Target, a hemerythrin domain-containing protein from Oxalobacteraceae: MDSITNYLGSAHSHCDDRFVEAENAVLDGLWDKGARFFQEFTAMVEQHFAMEEKILFPAIEAATGNASGPTEIMRNEHEQMRRIVAMLVETIAKRDKAAFLGQCETFNIMVQQHNIKEESILYPMADRILGARAGATISAMHHFEETARS

Starting design, a 93-residue minibinder: MDERVREIAEELLEEAKENVSYYNPQQFIFDVLTDVADRLVERDDLSRDEIRAIIQEVADALARDAPPPYKRYAKRLAQSVFMRVMRRREERR

Backbone model:
């Protein structure tokens, strides 16, 4: 993993896979399996948001001298997604299939639009502006992930 | 099944392309998949597996033509529009 773009783009794919597994399980009426996959997804996505907010975004903000640009937009979108995740947690616990799957559709569209902005614009920009420090930033994020699992 | 899925996917993809504009890859992919999904809601002759396969064929075709970051976007959005079709078919009952 030699770039922020590759490292975090890979993390997006892992989160997406868990979300899809939860959706498919609920579609099939497999609520216990769906709840387990969804719990894994919520843990993964919160770890991803926290890693960006605590490590990546501050590195970008320090390098640009600007906290009111794209990282502010991404922070606000994270908060919107956290609120929808909280609703999804309640809906899956109630086993309300129609509400859960409808909320999942809205959430996934939001997530994919958020992720493509990061993958096509923000992450490549971070790789350019951090230059030699990109490796250190990746190492810090990797350490963050290892510490959170323990 | 494979031939029928391909024929329907190709037909729906071509119809969607006639109805949408291309300003950027993200919006084009979203609009095509949404148009295809909306047309599939009314196809009572198609099974759930056929609908999923048709959407996957359309997404794969879009991904082949897309710039690298948008290839994953196309494949991931296929799941979202498949769920849209399933949900809307449930509402019709």
């Amino acid at each position: 993993m030699d770039s922020i773009t590759n490292y975090l783009g890979s993390a997006h794919s892992h989160c997406d896979d868990r979300f899809v597994e939860a959706e498919n399980a609920v579609l099939d009426g497999l609520w216990d399996k769906g709840a387990r996959f969804f719990q894994e997804f919520t843990a993964m996505v919160e770890q991803h948001f926290a890693m960006e907010e605590k490590i990546l975004f501050p590195a970008i903000e320090a390098a640009t001298g600007n906290a009111s640009g794209p990282t502010e937009i991404m922070r606000n979108e994270h908060e919107q997604m956290r609120r929808i995740v909280a609703m999804l947690v309640e809906t899956i616990a109630k086993r309300d299939k129609a509400a859960f799957l409808g909320q999942c559709e809205t959430f996934n569209i939001m997530v994919q639009q958020h992720n493509i902005k990061e993958e096509s614009i923000l992450y490549p920009m971070a790789d350019r502006i951090l230059g030699a420090r990109a490796g250190a930033t990746i190492s810090a994020m990797h350490h963050f992930e290892e510490t959170a699992r323990s | 099944m494979d031939e029928r899925v391909r024929e329907i996917a190709e037909e729906l993809l071509e119809e969607a392309k006639e109805n949408v504009s291309y300003y950027n890859p993200q919006q084009f992919i979203f609009d095509v998949l949404t148009d295809v999904a909306d047309r599939l809601v009314e196809r009572d002759d198609l099974s759930r597996d056929e609908i999923r396969a048709i959407i996957q064929e359309v997404a794969d075709a879009l991904a082949r033509d897309a710039p690298p970051p948008y290839k994953r976007y196309a494949k991931r959005l296929a799941q979202s529009v498949f769920m849209r079709v399933m949900r809307r078919r449930e509402e019709r009952r």

The target site was helical, with acidic residues (D16, E23, D28, E105, E119) and polar residues (S13, N24, N108, Q112) among hydrophobic ones (V20, L27, L101, I109, I116). The binder faced it mainly through helix 4, with further contacts from helices 2 and 3. All structures were modeled, and every effect on binding is a prediction drawn from them, not a measurement.

The first trial applied R48K/Q79I to the starting design. In binder helix 3, R48 lay against target L27 and formed a salt bridge with D28; in helix 4, Q79 touched target V20 and hydrogen-bonded to E23 and N24. The pair was predicted to be severely damaging and was dropped. K48 kept the salt bridge but left L27, while I79 kept only V20. Isoleucine cannot replace an amide's hydrogen bonds, a plausible cost, although neither substitution was isolated.

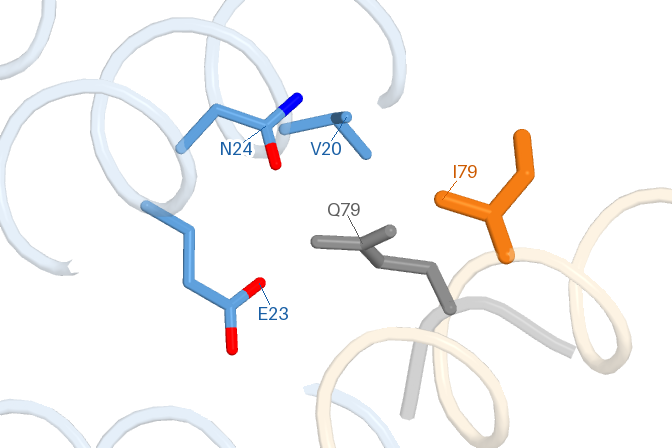
Q79I near target V20, E23 and N24, with the old side chain gray, the new one orange and target residues blue. In every panel, a dashed line is a polar contact in that particular model; only those that persist from model to model count as bonds in the text.

Trial 2 made R48L, again replacing the arginine that met target L27 and D28. Binding was predicted to be impaired, so the starting design stood. L48 had no stable contact, and binder R76 lost its hydrogen bond to target S13. The acidic D28 probably needed a polar partner.

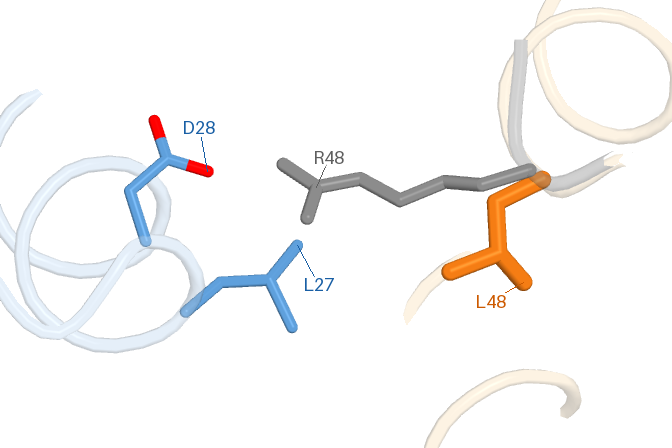
R48L with target L27 and D28.

Trial 3 introduced L77I/M83V in helix 4, where L77 had no lasting contact and M83 rested on target E23 and L27. This variant was predicted to bind more tightly and became the best design so far. I77 reached target Q112, V83 kept E23 while exchanging L27 for L101, and a backbone hydrogen bond linked binder R76 to target N108. The branched side chains may have seated the helix better, but their contributions could not be separated.

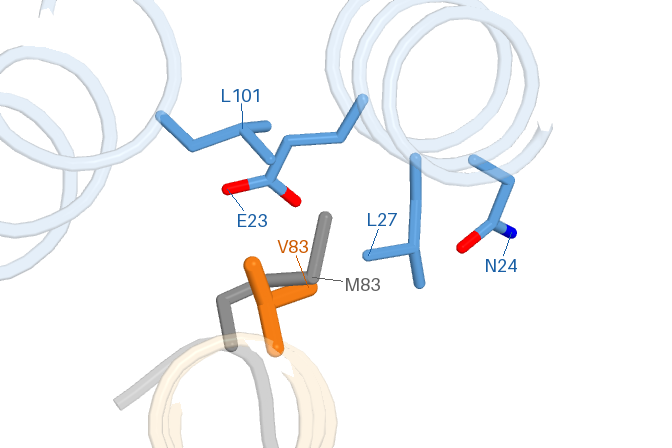
M83V with target E23, N24, L27 and L101.

On this new background, trial 4 tested R52A/Q79S. Both original residues, R52 in helix 3 and Q79, hydrogen-bonded to target N24, and Q79 also engaged E23 and V20. The combination was predicted to be deleterious and was discarded. A52 made no stable contact and S79 touched only V20. The shorter side chains apparently could not reach the polar pair E23 and N24.

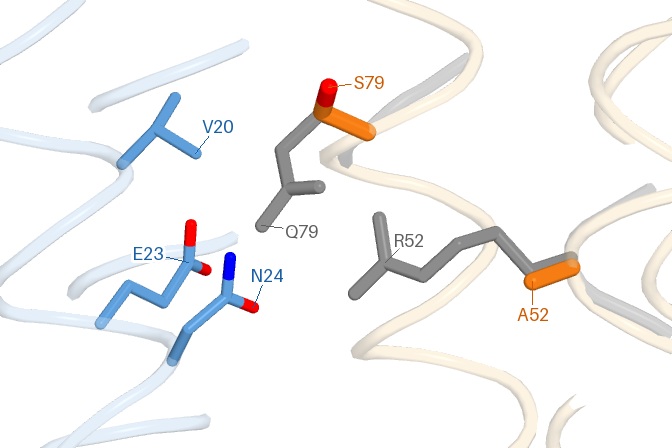
Q79S and R52A with target V20, E23 and N24.

Trial 5 made F82H/V83A in helix 4, where F82 grazed target L27 and V83 sat against E23 and L101. By the model, the variant was far less likely to bind, and it was set aside. Neither new residue held a contact, and binder R52 and Q79 lost their hydrogen bonds to the target. Reducing hydrophobic surface here may have loosened the neighboring polar contacts too.

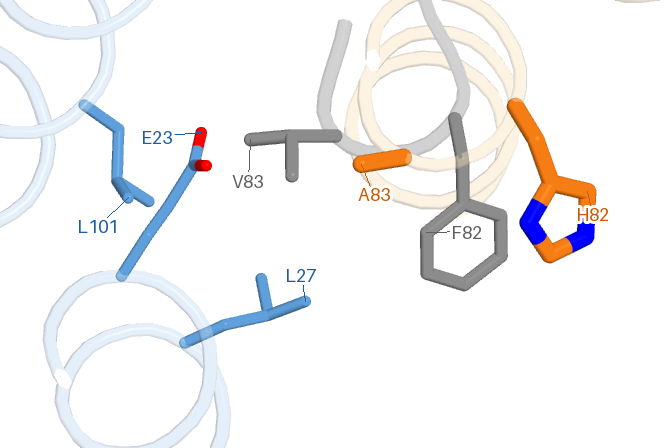
V83A and F82H with target E23, L27 and L101.

In trial 6, R84Y replaced a helix 4 arginine that lay along target E105 and formed a salt bridge with it. Weaker binding was predicted, and R84 stayed. Y84 only brushed E105, binder Y73 left target I116, and the backbone bond to target N108 disappeared. These distant losses suggested that the rigid ring shifted the helix.

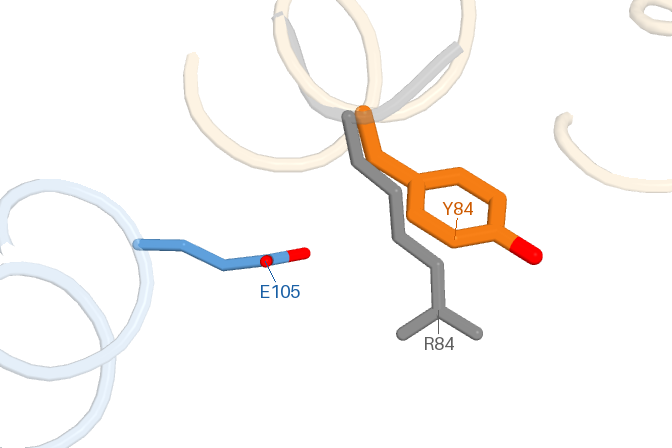
R84Y with target E105.

Trial 7 combined F82L/E90S in helix 4. F82 was in marginal contact with target L27, and E90 formed a salt bridge with target K97. The changes were predicted to impair binding greatly and were not retained. Both contacts vanished, as did the backbone bond to target N108, although binder R76 gained contact with target H12. Either substitution could have been responsible.

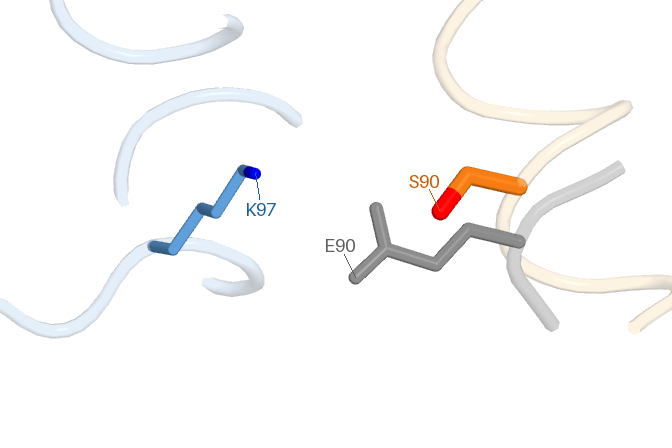
E90S with target K97.

Trial 8, S80G, removed a helix 4 side chain that touched and hydrogen-bonded to target N108. It was predicted to be neutral and was not adopted. G80 scarcely met N108, while binder Y73 gained contact with target Q113. The serine's hydrogen bond therefore seemed dispensable.

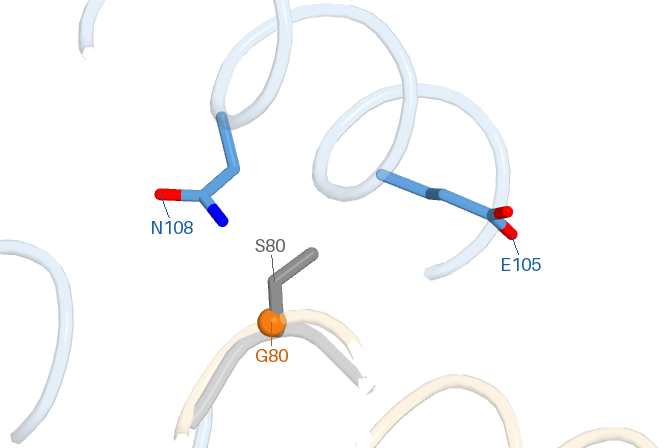
S80G with target E105 and N108.

Trial 9 turned to helix 2 with Q26H, at a residue resting on target I116. The variant was predicted to bind more weakly, so glutamine remained. H26 still met I116, but helix 4 contacts were rearranged: binder P69 left target E119, Y73 traded target Q112 for a hydrogen bond to E119, and R76 reached target V20. A ring may have fitted less easily than the flexible amide.

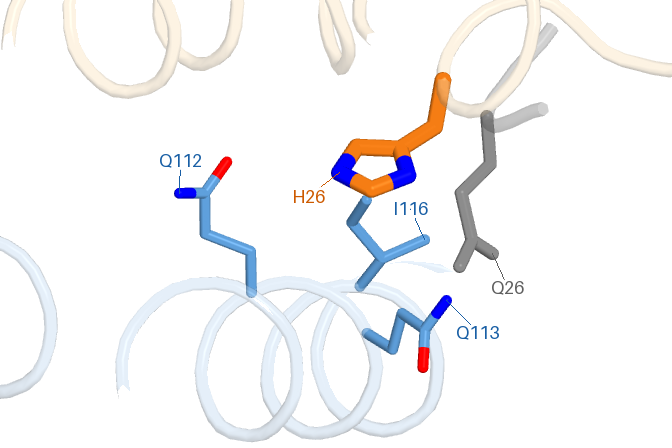
Q26H with target Q112, Q113 and I116.

Trial 10 made R76M in helix 4. The arginine lay against target D16 and Q112, formed salt bridges with D16 and D17, and had the backbone bond to N108. The substitution was predicted to improve binding, and it joined L77I/M83V in the best design so far. M76 gave up the salt bridges but kept the other contacts and added target V20. Binder R72 now touched target S13 and paired with D16, while binder E90 lost target K97 and S80 lost its packing on target N108. Methionine probably suited the hydrophobic V20, with R72 taking over the charge pairing.

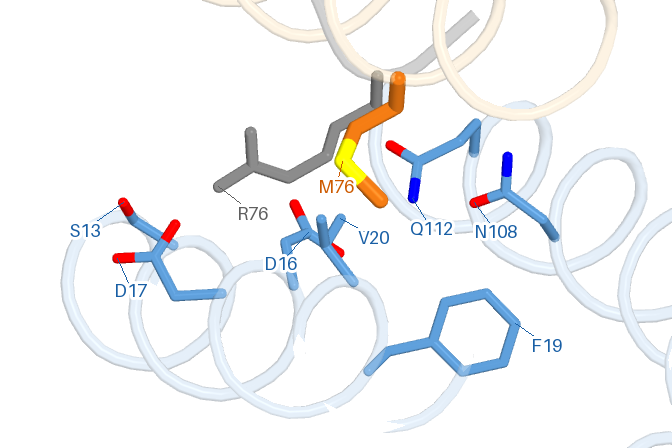
R76M with target S13, D16, D17, F19, V20, N108 and Q112.

Trial 11 added K17E/Q26F to that design. K17, in helix 1, had no stable target contact, and Q26 touched target I116. The pair was predicted to be damaging and was dropped. E17 stayed clear of the target, F26 kept I116, and binder P69 again left target E119. This echoed the histidine result, though the charge reversal at position 17 may also have mattered.

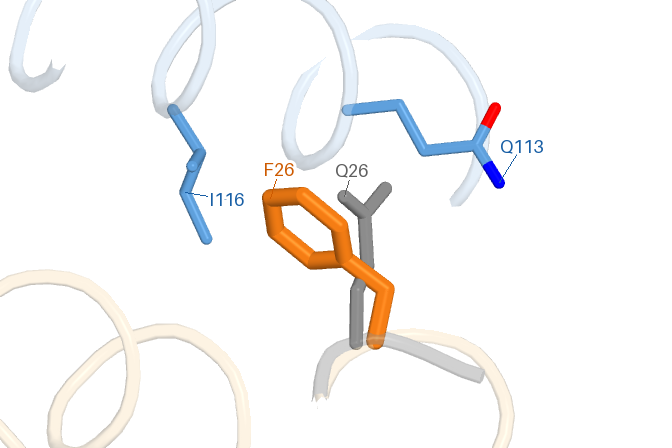
Q26F with target Q113 and I116.

Trial 12 examined R48Q, where the arginine formed a salt bridge with target D28. The model indicated that it was tolerated, without a gain that warranted keeping it. Q48 hydrogen-bonded to D28, and binder P69 lost target E119. Taken with the leucine result, this suggested that a polar contact sufficed without a charge.

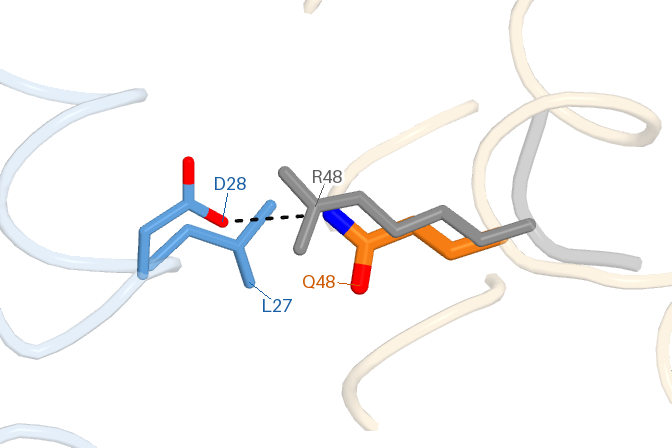
R48Q with target L27 and D28.

In trial 13, Y70F removed the hydroxyl from a helix 4 residue lying on target I116. Predicted binding was essentially unchanged, and tyrosine stayed. F70 kept the same contact, so the hydroxyl appeared to contribute little.

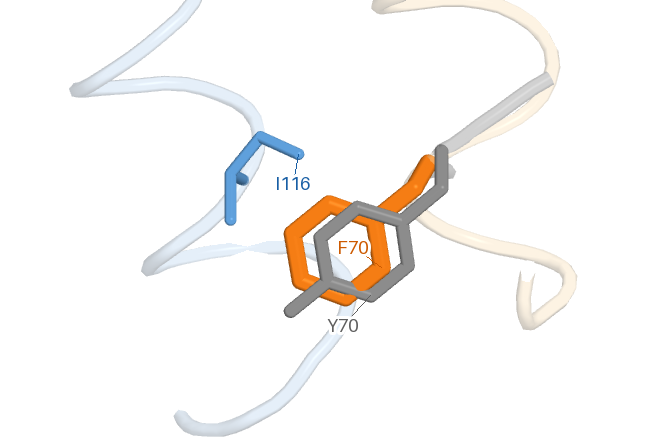
Y70F with target I116.

Trial 14 placed A61E in helix 3, at a position with no lasting target contact. The effect was predicted to be neutral, and the change was not kept. E61 made no contact either, presumably leaving its charge too remote to matter.

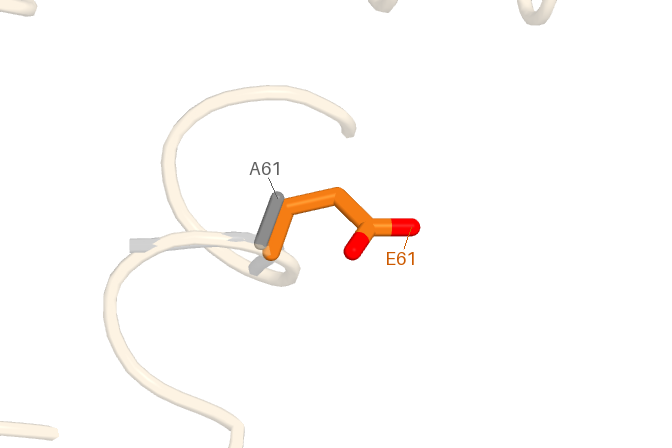
A61E, with no target residue close enough to be drawn.

Trial 15, Y70W, enlarged the ring that rested on target I116. This was predicted to be tolerated but did not displace the best design so far. W70 stayed on I116, and binder E90 regained its salt bridge with target K97. Neither the added surface nor that bridge seemed to offer much.

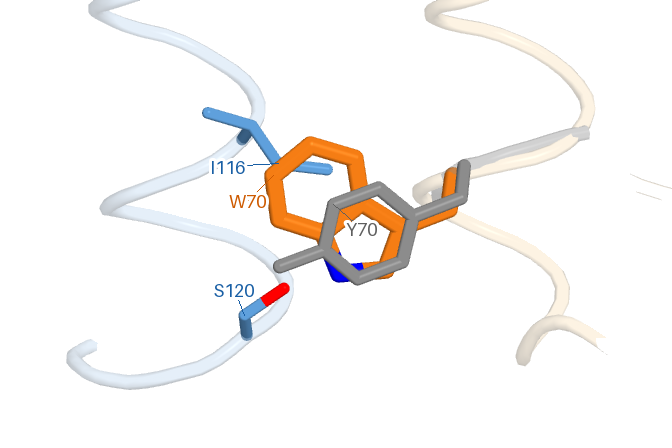
Y70W with target I116 and S120.

Trial 16 made R52V, replacing a hydrogen-bond donor to target N24. The variant was about as likely to bind, by the model, and arginine was retained. V52 had no stable contact, so that bond appeared expendable. This pointed toward Q79S as the likelier cost in trial 4, although the replacement at position 52 and the background differed.

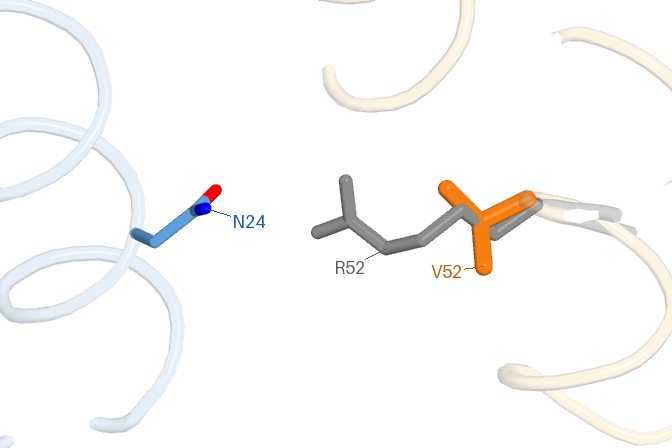
R52V with target N24.

Trial 17 paired Y70S/R84L, changing the residue on target I116 and a salt-bridge partner of target E105. Together they were predicted to be neutral and were not adopted. S70 and L84 only grazed those partners. Neither original contact seemed essential, perhaps because binder Q26 and Y73 also covered I116 and binder R87 also paired with E105. The earlier R84Y penalty thus more likely reflected shape than lost charge.

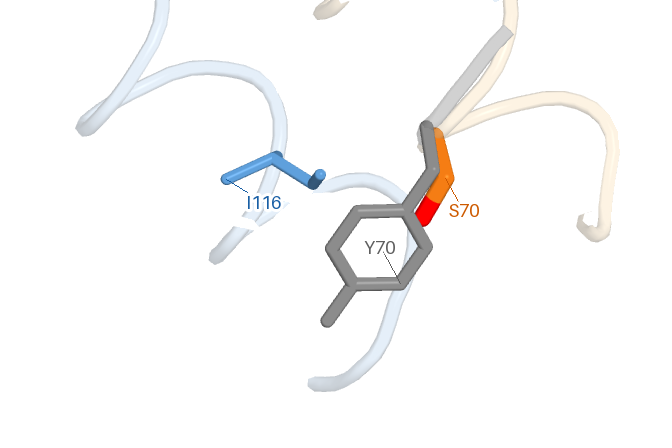
Y70S with target I116.

Trial 18 introduced V83R at the valine contacting target E23 and L101. It was predicted to be deleterious, and valine was kept. R83 formed a salt bridge with E23 and a hydrogen bond to target N24, but left L101. Despite added packing from binder Y70, Y73 and I77, the polar links from R48 to target D28, R52 to N24 and Q79 to E23 were lost. The long arginine probably competed with its neighbors for partners.

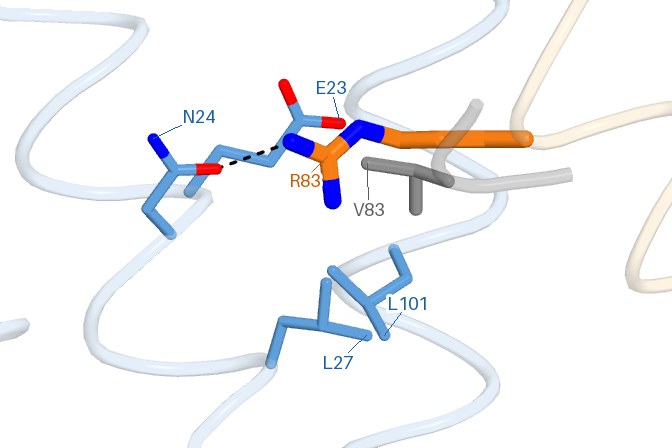
V83R with target E23, N24, L27 and L101.

The best design overall came from trial 10 and carried R76M/L77I/M83V. It was predicted to bind far more tightly than the starting design, with a confidently modeled interface.

Final design: MDERVREIAEELLEEAKENVSYYNPQQFIFDVLTDVADRLVERDDLSRDEIRAIIQEVADALARDAPPPYKRYAKMIAQSVFVRVMRRREERR

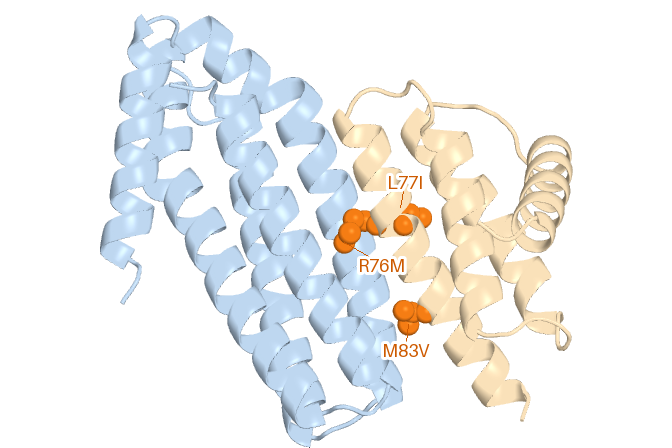
The final complex, with the target pale blue, the binder pale orange and side chains that differ from the start as orange spheres.

For this target, the predictions favored an interface carried by binder helix 4. They preferred methionine at 76 against target V20, with R72 pairing with target D16, and valine at 83 against target L101, a change tested together with I77. They also supported keeping Q79 for target E23 and N24 and F82 beside target L27, though both were changed only in pairs. Position 48 favored a polar partner for target D28, and position 26 favored glutamine over rings. Binder Y73 and R87 contacted target I116 and E105, respectively, but were never varied, while positions 52, 61, 70 and 80 appeared permissive. The predictions argued against leucine at 48, tyrosine at 84 and arginine at 83, where a new salt bridge came at the expense of established contacts.